User: A proline on a glycine-proline loop marks the site where a nanobody is modelled against an archaeal transcriptional regulator, possibly just one domain of it.

Target: MLKRHIIVLRKVMDSGPIGIMKLSMETKIPDHQVRYSLRVLEQQGLITPTTQGAVASKSAHEAHSGFNTEFGKIREMMTDIEETGSE

Starting nanobody: QVQLVESGGGLVRTGGSLRLSCAASGSTFSFKVMKWYRQAPGLQREWIATIFKKYPPIYASSVEGRFTGSRENEETVYLYLNNLEPEDTAVYYCEVYDIKNSRFYWGQGTQVTVSS

Folding the sequences together gives this model.
Amino acid sequence: MLKRHIIVLRKVMDSGPIGIMKLSMETKIPDHQVRYSLRVLEQQGLITPTTQGAVASKSAHEAHSGFNTEFGKIREMMTDIEETGSE
Amino acid sequence: QVQLVESGGGLVRTGGSLRLSCAASGSTFSFKVMKWYRQAPGLQREWIATIFKKYPPIYASSVEGRFTGSRENEETVYLYLNNLEPEDTAVYYCEVYDIKNSRFYWGQGTQVTVSS
């Protein structure tokens, strides 16, 4: 589900560097689903893995510009991503 | 309650430099991430830098190599603006995420004006 990937990305942007366990705890998303979302986000160039956890890339920040945190451009970039049977 | 105050803006000539500061007051909690944004007249706000506690700062492509962010202490972050251009004219804002309270705070902004 596109919504899950955006939830994970938002948390990484606000709290990174952040690891899978802390992401899972704070988003209430199971850790294996968090790991999958991070892989998808990395493939889209929206996060970078580091030894301290995931960090949002400059591309993610530039696409999410402004205080009124509209994810419109990020949603457009991820529109073709579908997860059948996932939340 | 947390308040953020940006300061250090002013009028400079093209090629000039400024140091902006973002100071939190009324708080004893630590900020992990502090972001800088700017807004020029008639344009959308633009992210320009993210200053971390334990990771090197990251910058928007428009300012990379010219702007440098640093963390002075748990309550104050600086943004050094070098080699300024007229296109850098904007109100500069800082934003923090308070992990403890799961809440964002931002300040009123500081004006930077770059003349030809």

How do the two meet?

Expert: The structures and binding effects are all computed, not measured, and may be mistaken. Numbering runs sequentially along each chain, without an antibody scheme. The binder's CDR1 and CDR2 loops cover target Ser15, Gly16 and Pro17, while CDR3 lies against target Asp14. The framework contributes too, meeting target Lys58, His61, Glu62, Gly66 and Phe67.

User: The first round is p.Lys32Arg, in CDR1. What happens?

Expert: Predicted affinity is about the same, so the starting design remains the current lead. Binder Lys32 hydrogen-bonds to the backbone of target Ser15 and Pro17. Arginine keeps the Ser15 bond, loses the other, and forms a salt bridge with target Glu26 while approaching the like-charged target Lys22. These gains and costs may cancel.

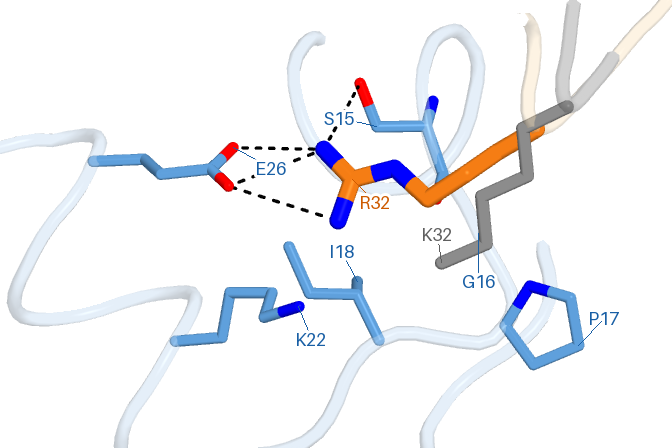
Close-up of p.Lys32Arg, with the old side chain gray, the new one orange, and target residues including Ser15, Lys22 and Glu26 blue. Only one of the repeated predictions is pictured each time, with dashes for its possible hydrogen bonds; the text follows the consensus of the predictions, so the two can differ.

User: What about p.Thr50Leu/p.Tyr97Ile, in CDR2 and CDR3?

Expert: Predicted affinity decreases, and the pair is dropped. In the current lead, binder Thr50 rests against target His61, and binder Tyr97 against target Asp14. The variant cannot be placed reliably, so its contacts are unknown and neither substitution can be singled out.

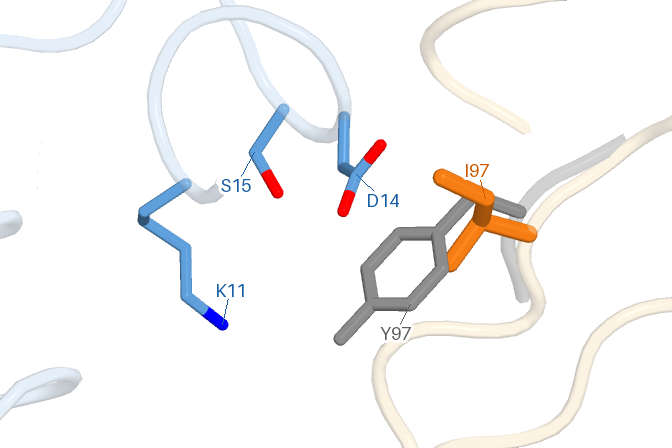
The p.Tyr97Ile substitution, overlaid on the earlier design's pose, beside target Lys11, Asp14 and Ser15.

User: And p.Lys32Pro/p.Tyr59Phe, in CDR1 and CDR2?

Expert: This decreases predicted affinity and is not kept. No dependable arrangement emerges. Proline has no backbone NH and restricts loop shape, which might disturb the bonds from binder position 32 to target Ser15 and Pro17. Binder Tyr59 only grazes target Lys58, but losing its hydroxyl could matter too.

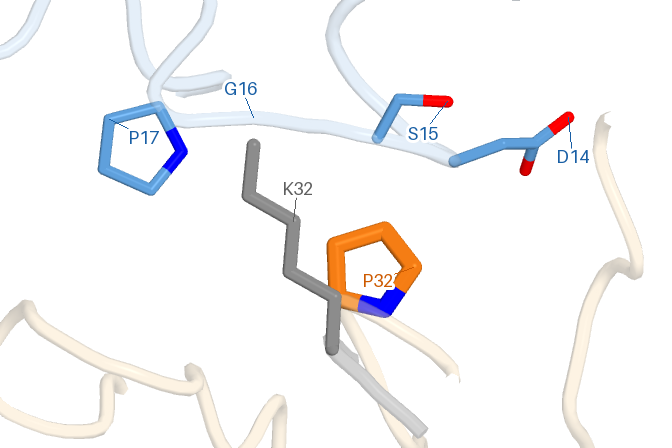
The p.Lys32Pro substitution beside target Asp14, Ser15, Gly16 and Pro17.

User: How does p.Tyr55Ser/p.Tyr59Phe fare, with both in CDR2?

Expert: Predicted affinity decreases, so the current lead stands. Binder Tyr55 lies across target Pro17, Thr50 and Val55, a surface that little serine would probably cover poorly. The new geometry is uncertain, however, and p.Tyr59Phe, shared with the previous round, could also be responsible.

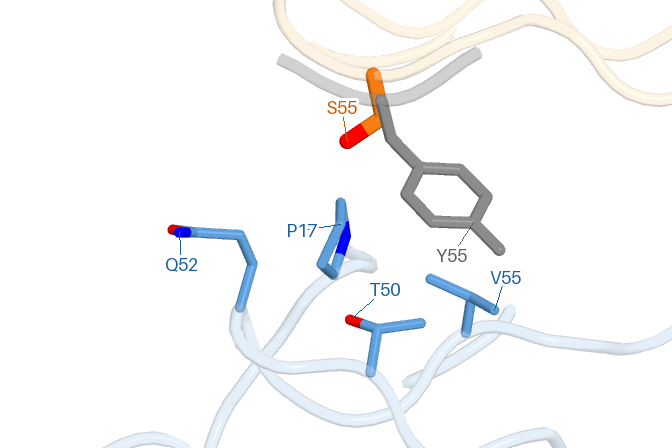
The p.Tyr55Ser substitution with target Pro17, Thr50, Gln52 and Val55.

User: What does p.Tyr59Gln/p.Tyr97His do?

Expert: It leaves predicted affinity essentially level and is not carried forward. Binder Gln59 brushes target Lys58, and binder His97 sits against target Asp14, much as the tyrosines do. Elsewhere, binder Tyr37 loses contact with target Gly66, and binder Tyr93 with target Phe67, at no evident net cost.

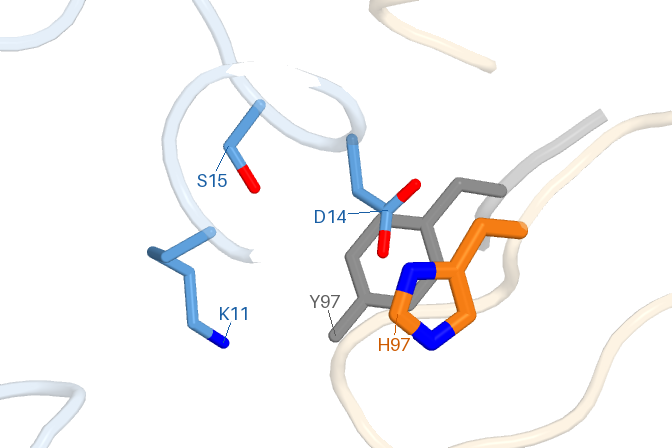
The p.Tyr97His substitution near target Lys11, Asp14 and Ser15.

User: What comes of p.Lys32Ile/p.Phe52Val, in CDR1 and CDR2?

Expert: A decrease in predicted affinity, so both are discarded. Isoleucine removes the polar side chain beside target Ser15 and Pro17. Valine removes the ring that binder Phe52 lays on target Gly16 and Val55. Either loss could matter, but there is no trustworthy model of the new interface.

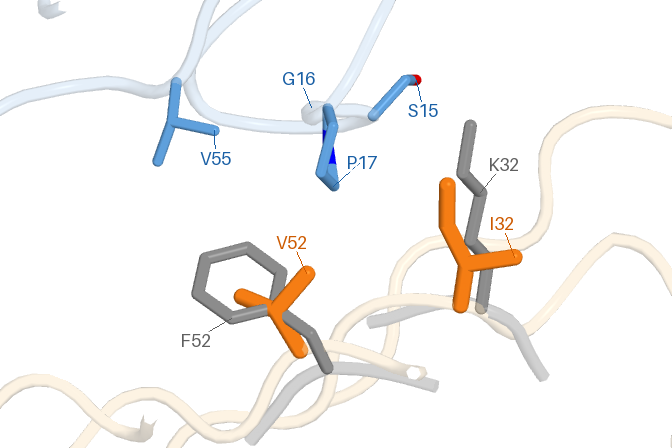
The p.Lys32Ile/p.Phe52Val pair with target Ser15, Gly16, Pro17 and Val55.

User: And p.Val33Asn, in CDR1?

Expert: Predicted affinity increases greatly, making this the current lead. Binder Val33 simply leans on target Ser15, whereas asparagine hydrogen-bonds to the backbone of target Gly16. Binder Ile99 also gains contact with Ser15, although hydrogen bonds from binder Lys32 to Ser15 and from binder Lys54 to target Gln52 disappear. The substitution stands alone, so it earns the credit. A short amide, able to both donate and accept hydrogen bonds, plausibly suits exposed backbone better than a hydrocarbon does.

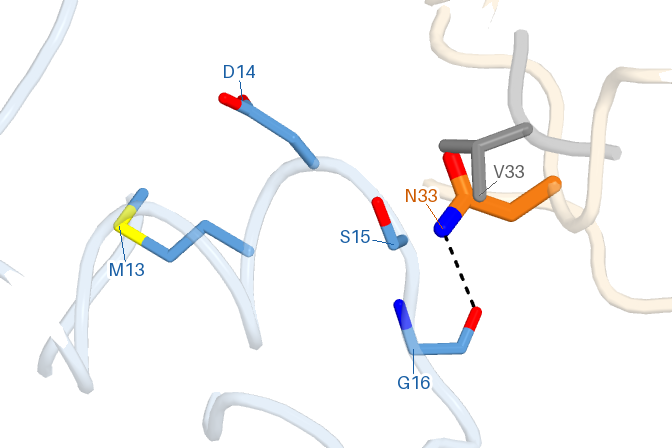
The p.Val33Asn substitution beside target Met13, Asp14, Ser15 and Gly16.

User: On that background, what does p.Tyr59Asp do?

Expert: Predicted affinity decreases sharply, and tyrosine stays. Aspartate turns a glancing contact with target Lys58 into a salt bridge and a backbone hydrogen bond. Meanwhile, binder Lys32 loses its packing against target Ser15, as does binder Lys35 against target His61. Those losses may contribute, but the contacts do not readily explain so large a drop.

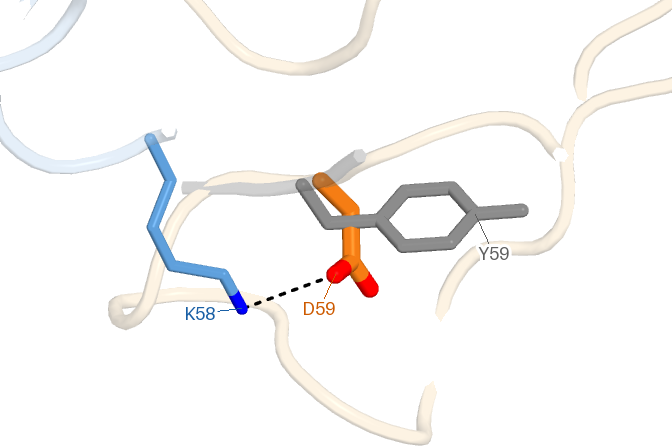
The p.Tyr59Asp substitution next to target Lys58.

User: What about p.Phe52Val/p.Tyr55His?

Expert: There is a large decrease in predicted affinity, and the pair is set aside. In the current lead, binder Phe52 covers target Gly16, Pro17 and Val55, while binder Tyr55 meets target Thr50 and Val55. The variant has no reliable placement. Both rounds containing p.Phe52Val lose ground, suggesting that the ring matters, though neither isolates it.

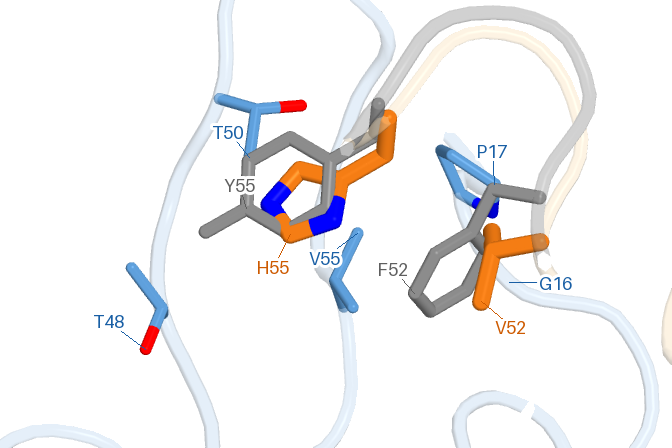
The p.Phe52Val/p.Tyr55His pair with target Gly16, Pro17, Thr50 and Val55.

User: How does p.Lys32Asn/p.Tyr55Val turn out?

Expert: Predicted affinity increases, and both join Asn33 in the current lead. Binder Asn32 keeps lysine's bond to the backbone of target Pro17 and restores the one to Ser15. Binder Val55 still touches target Thr50, but trades target Val55 for Gln52. Another short amide along the target backbone is an appealing explanation, although the gain belongs to the pair.

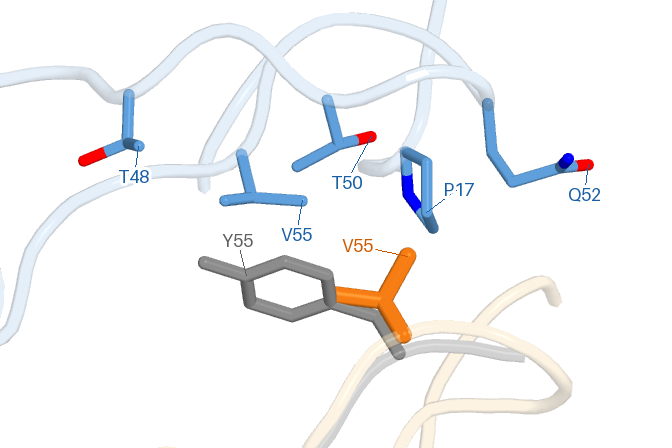
The p.Tyr55Val substitution among target Pro17, Thr50, Gln52 and Val55.

User: And p.Tyr59Gln/p.Tyr97Lys?

Expert: This round decreases predicted affinity, so both tyrosines remain. Binder Tyr97 here hydrogen-bonds to target Lys11 and rests on target Asp14. Lysine gains a salt bridge to Asp14, but replaces the Lys11 bond with neighbouring positive charges, and binder Ile99 slips off target Ser15. Binder position 59 still only skims target Lys58, so repulsion at 97 is a plausible but unproven cause.

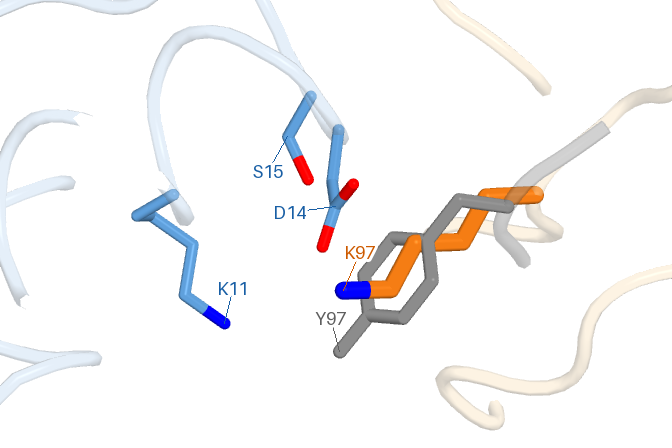
The p.Tyr97Lys substitution near target Lys11, Asp14 and Ser15.

User: What happens with p.Asn33Gln/p.Val55Tyr?

Expert: Predicted affinity decreases, leaving the current lead in place. Binder Asn33 now bonds to the backbone of target Asp14 and Gly16. Glutamine keeps both bonds, reaches the backbone of target Met13 and presses against Asp14. Binder Tyr55 exchanges target Gln52 for Val55 again. The richer contacts do not explain the decline, which might reflect glutamine's extra flexibility or the returning tyrosine.

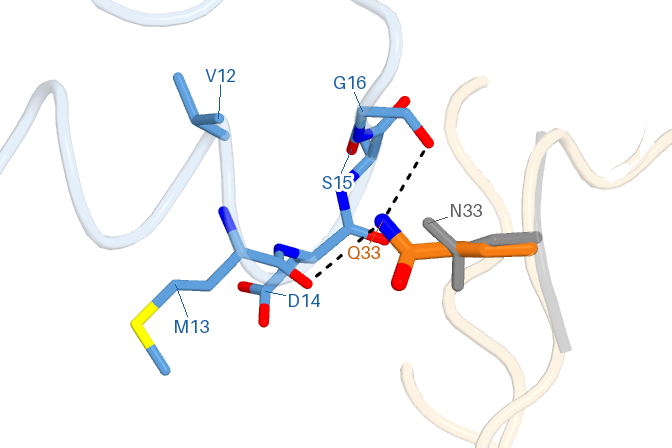
The p.Asn33Gln substitution beside target Met13, Asp14 and Gly16.

User: What about p.Val55Asp?

Expert: Valine stays, because predicted affinity decreases. Aspartate gains a hydrogen bond to target Thr50 but no longer touches target Gln52. Binder Lys54 also loses its packing on Gln52, and binder Phe52 its packing on target Gly16. The new bond probably cannot repay those losses and the cost of stripping water from a charge.

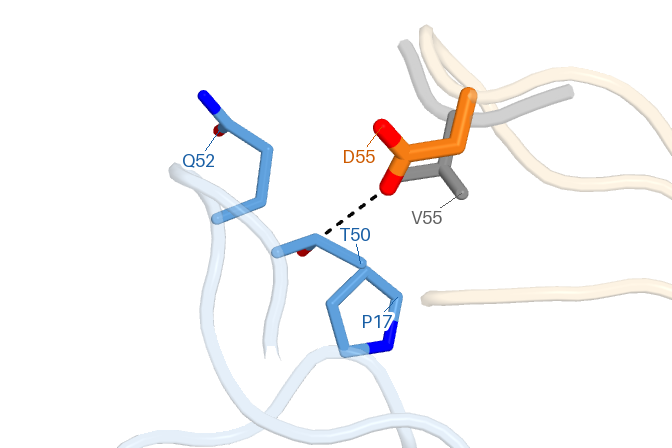
The p.Val55Asp substitution with target Pro17, Thr50 and Gln52.

User: How does p.Asn33Gly/p.Phe52Tyr fare?

Expert: Predicted affinity decreases steeply, and neither is retained. Binder Gly33 hardly reaches target Gly16, and asparagine's bonds to the target backbone vanish. Binder Tyr52 keeps phenylalanine's contacts, and binder Val55 gains one with target Pro17. The missing amide seems the likelier cause, although the added hydroxyl is not tested separately.

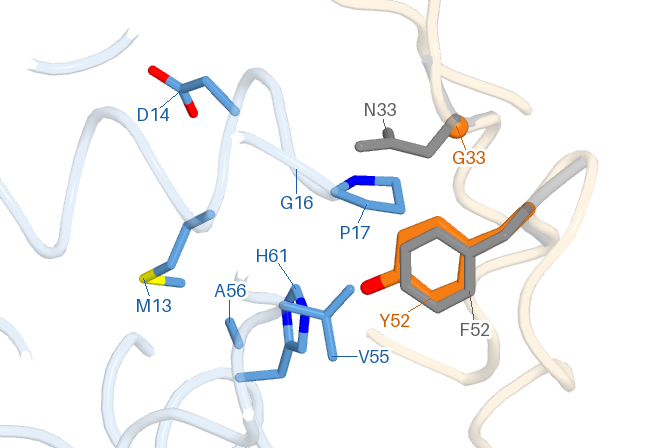
The p.Asn33Gly/p.Phe52Tyr pair with target Asp14, Gly16, Pro17 and Val55.

User: And p.Ile58Leu/p.Phe104Trp, in CDR2 and CDR3?

Expert: Predicted affinity holds roughly steady, so the current lead is unchanged. Binder Leu58 settles against target Ser57, which isoleucine only brushes. Binder Trp104 keeps phenylalanine's contact with target Asp14 and adds a hydrogen bond to it. Binder Lys35 also meets target Met13, and binder Thr50 bonds to target His61, yet these additions bring no clear benefit.

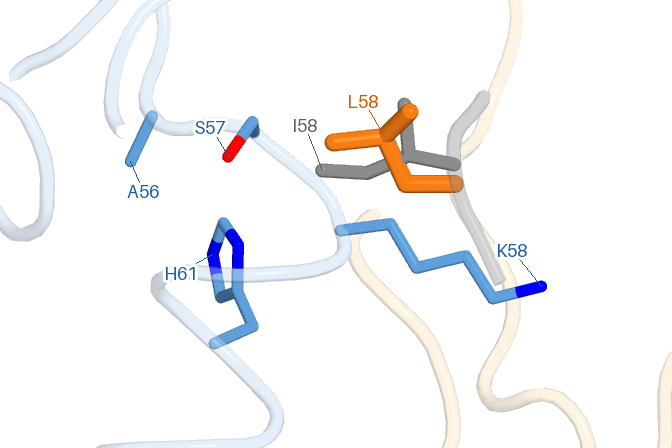
The p.Ile58Leu substitution beside target Ala56, Ser57, Lys58 and His61.

User: What does p.Thr50Ile/p.Phe104Arg do?

Expert: It increases predicted affinity and becomes the current lead. Binder Ile50 packs against target His61, which threonine by now scarcely reaches. Binder Arg104 replaces a ring's contact with target Asp14 by a salt bridge. Binder Arg45 also gains a backbone-to-backbone bond with target Gly66, and binder Ile58 closes onto target Lys58. Fuller packing and complementary charge could both help, but their shares cannot be separated.

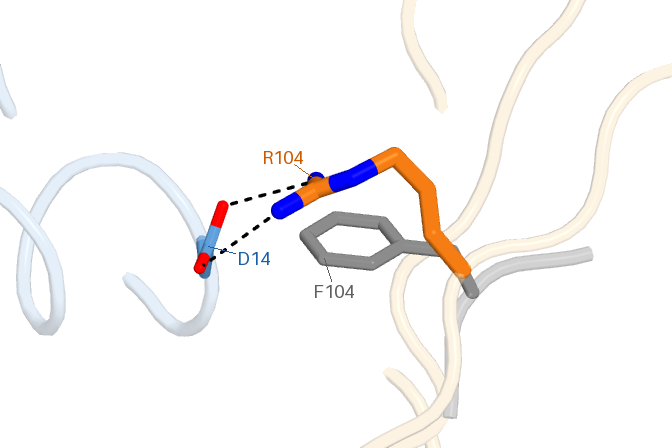
The p.Phe104Arg substitution next to target Asp14.

User: Which design comes out best overall?

Expert: The one carrying p.Lys32Asn/p.Val33Asn/p.Thr50Ile/p.Tyr55Val/p.Phe104Arg. Its predicted affinity is far above that of the start, and its interface is modelled with confidence.

Final nanobody: QVQLVESGGGLVRTGGSLRLSCAASGSTFSFNNMKWYRQAPGLQREWIAIIFKKVPPIYASSVEGRFTGSRENEETVYLYLNNLEPEDTAVYYCEVYDIKNSRRYWGQGTQVTVSS

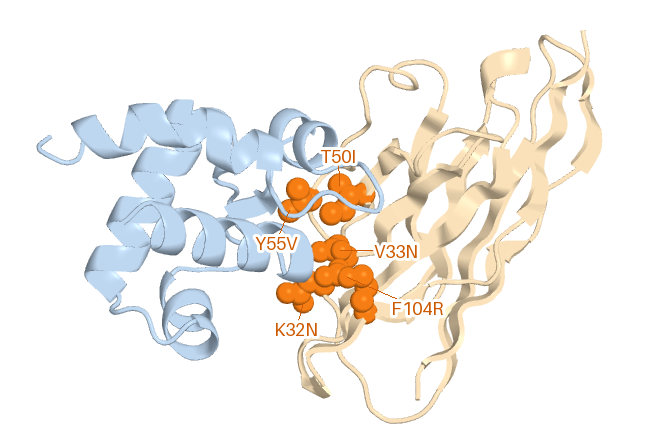
The whole final complex, with the target pale blue, the binder pale orange and the side chains that differ from the start as orange spheres.

User: So what does this target want from a binder?

Expert: The predictions favor short amides facing the target backbone from Asp14 to Pro17. Binder Asn33 has the clearest support, while Asn32 arrives as part of a pair. Nearby they favor nonpolar side chains: binder Phe52 over target Gly16, Pro17 and Val55, and binder Val55 against target Pro17, Thr50 and Gln52.

They also favor, jointly, binder Ile50 on target His61 and binder Arg104 opposite target Asp14, with binder Tyr97 alongside. In the framework, binder Trp47 lies on the target helix bearing Lys58, His61 and Glu62, and binder Glu64 pairs with Lys58, though neither position is varied.

The predictions disfavor aspartate at binder positions 55 and 59. Less certainly, since the evidence comes from pairs, they argue against removing or lengthening the amide at binder position 33, losing the ring at 52, or placing lysine at 97 near target Lys11. An added salt bridge or hydrogen bond is not enough on its own, and needs weighing against nearby charges and any packing it displaces.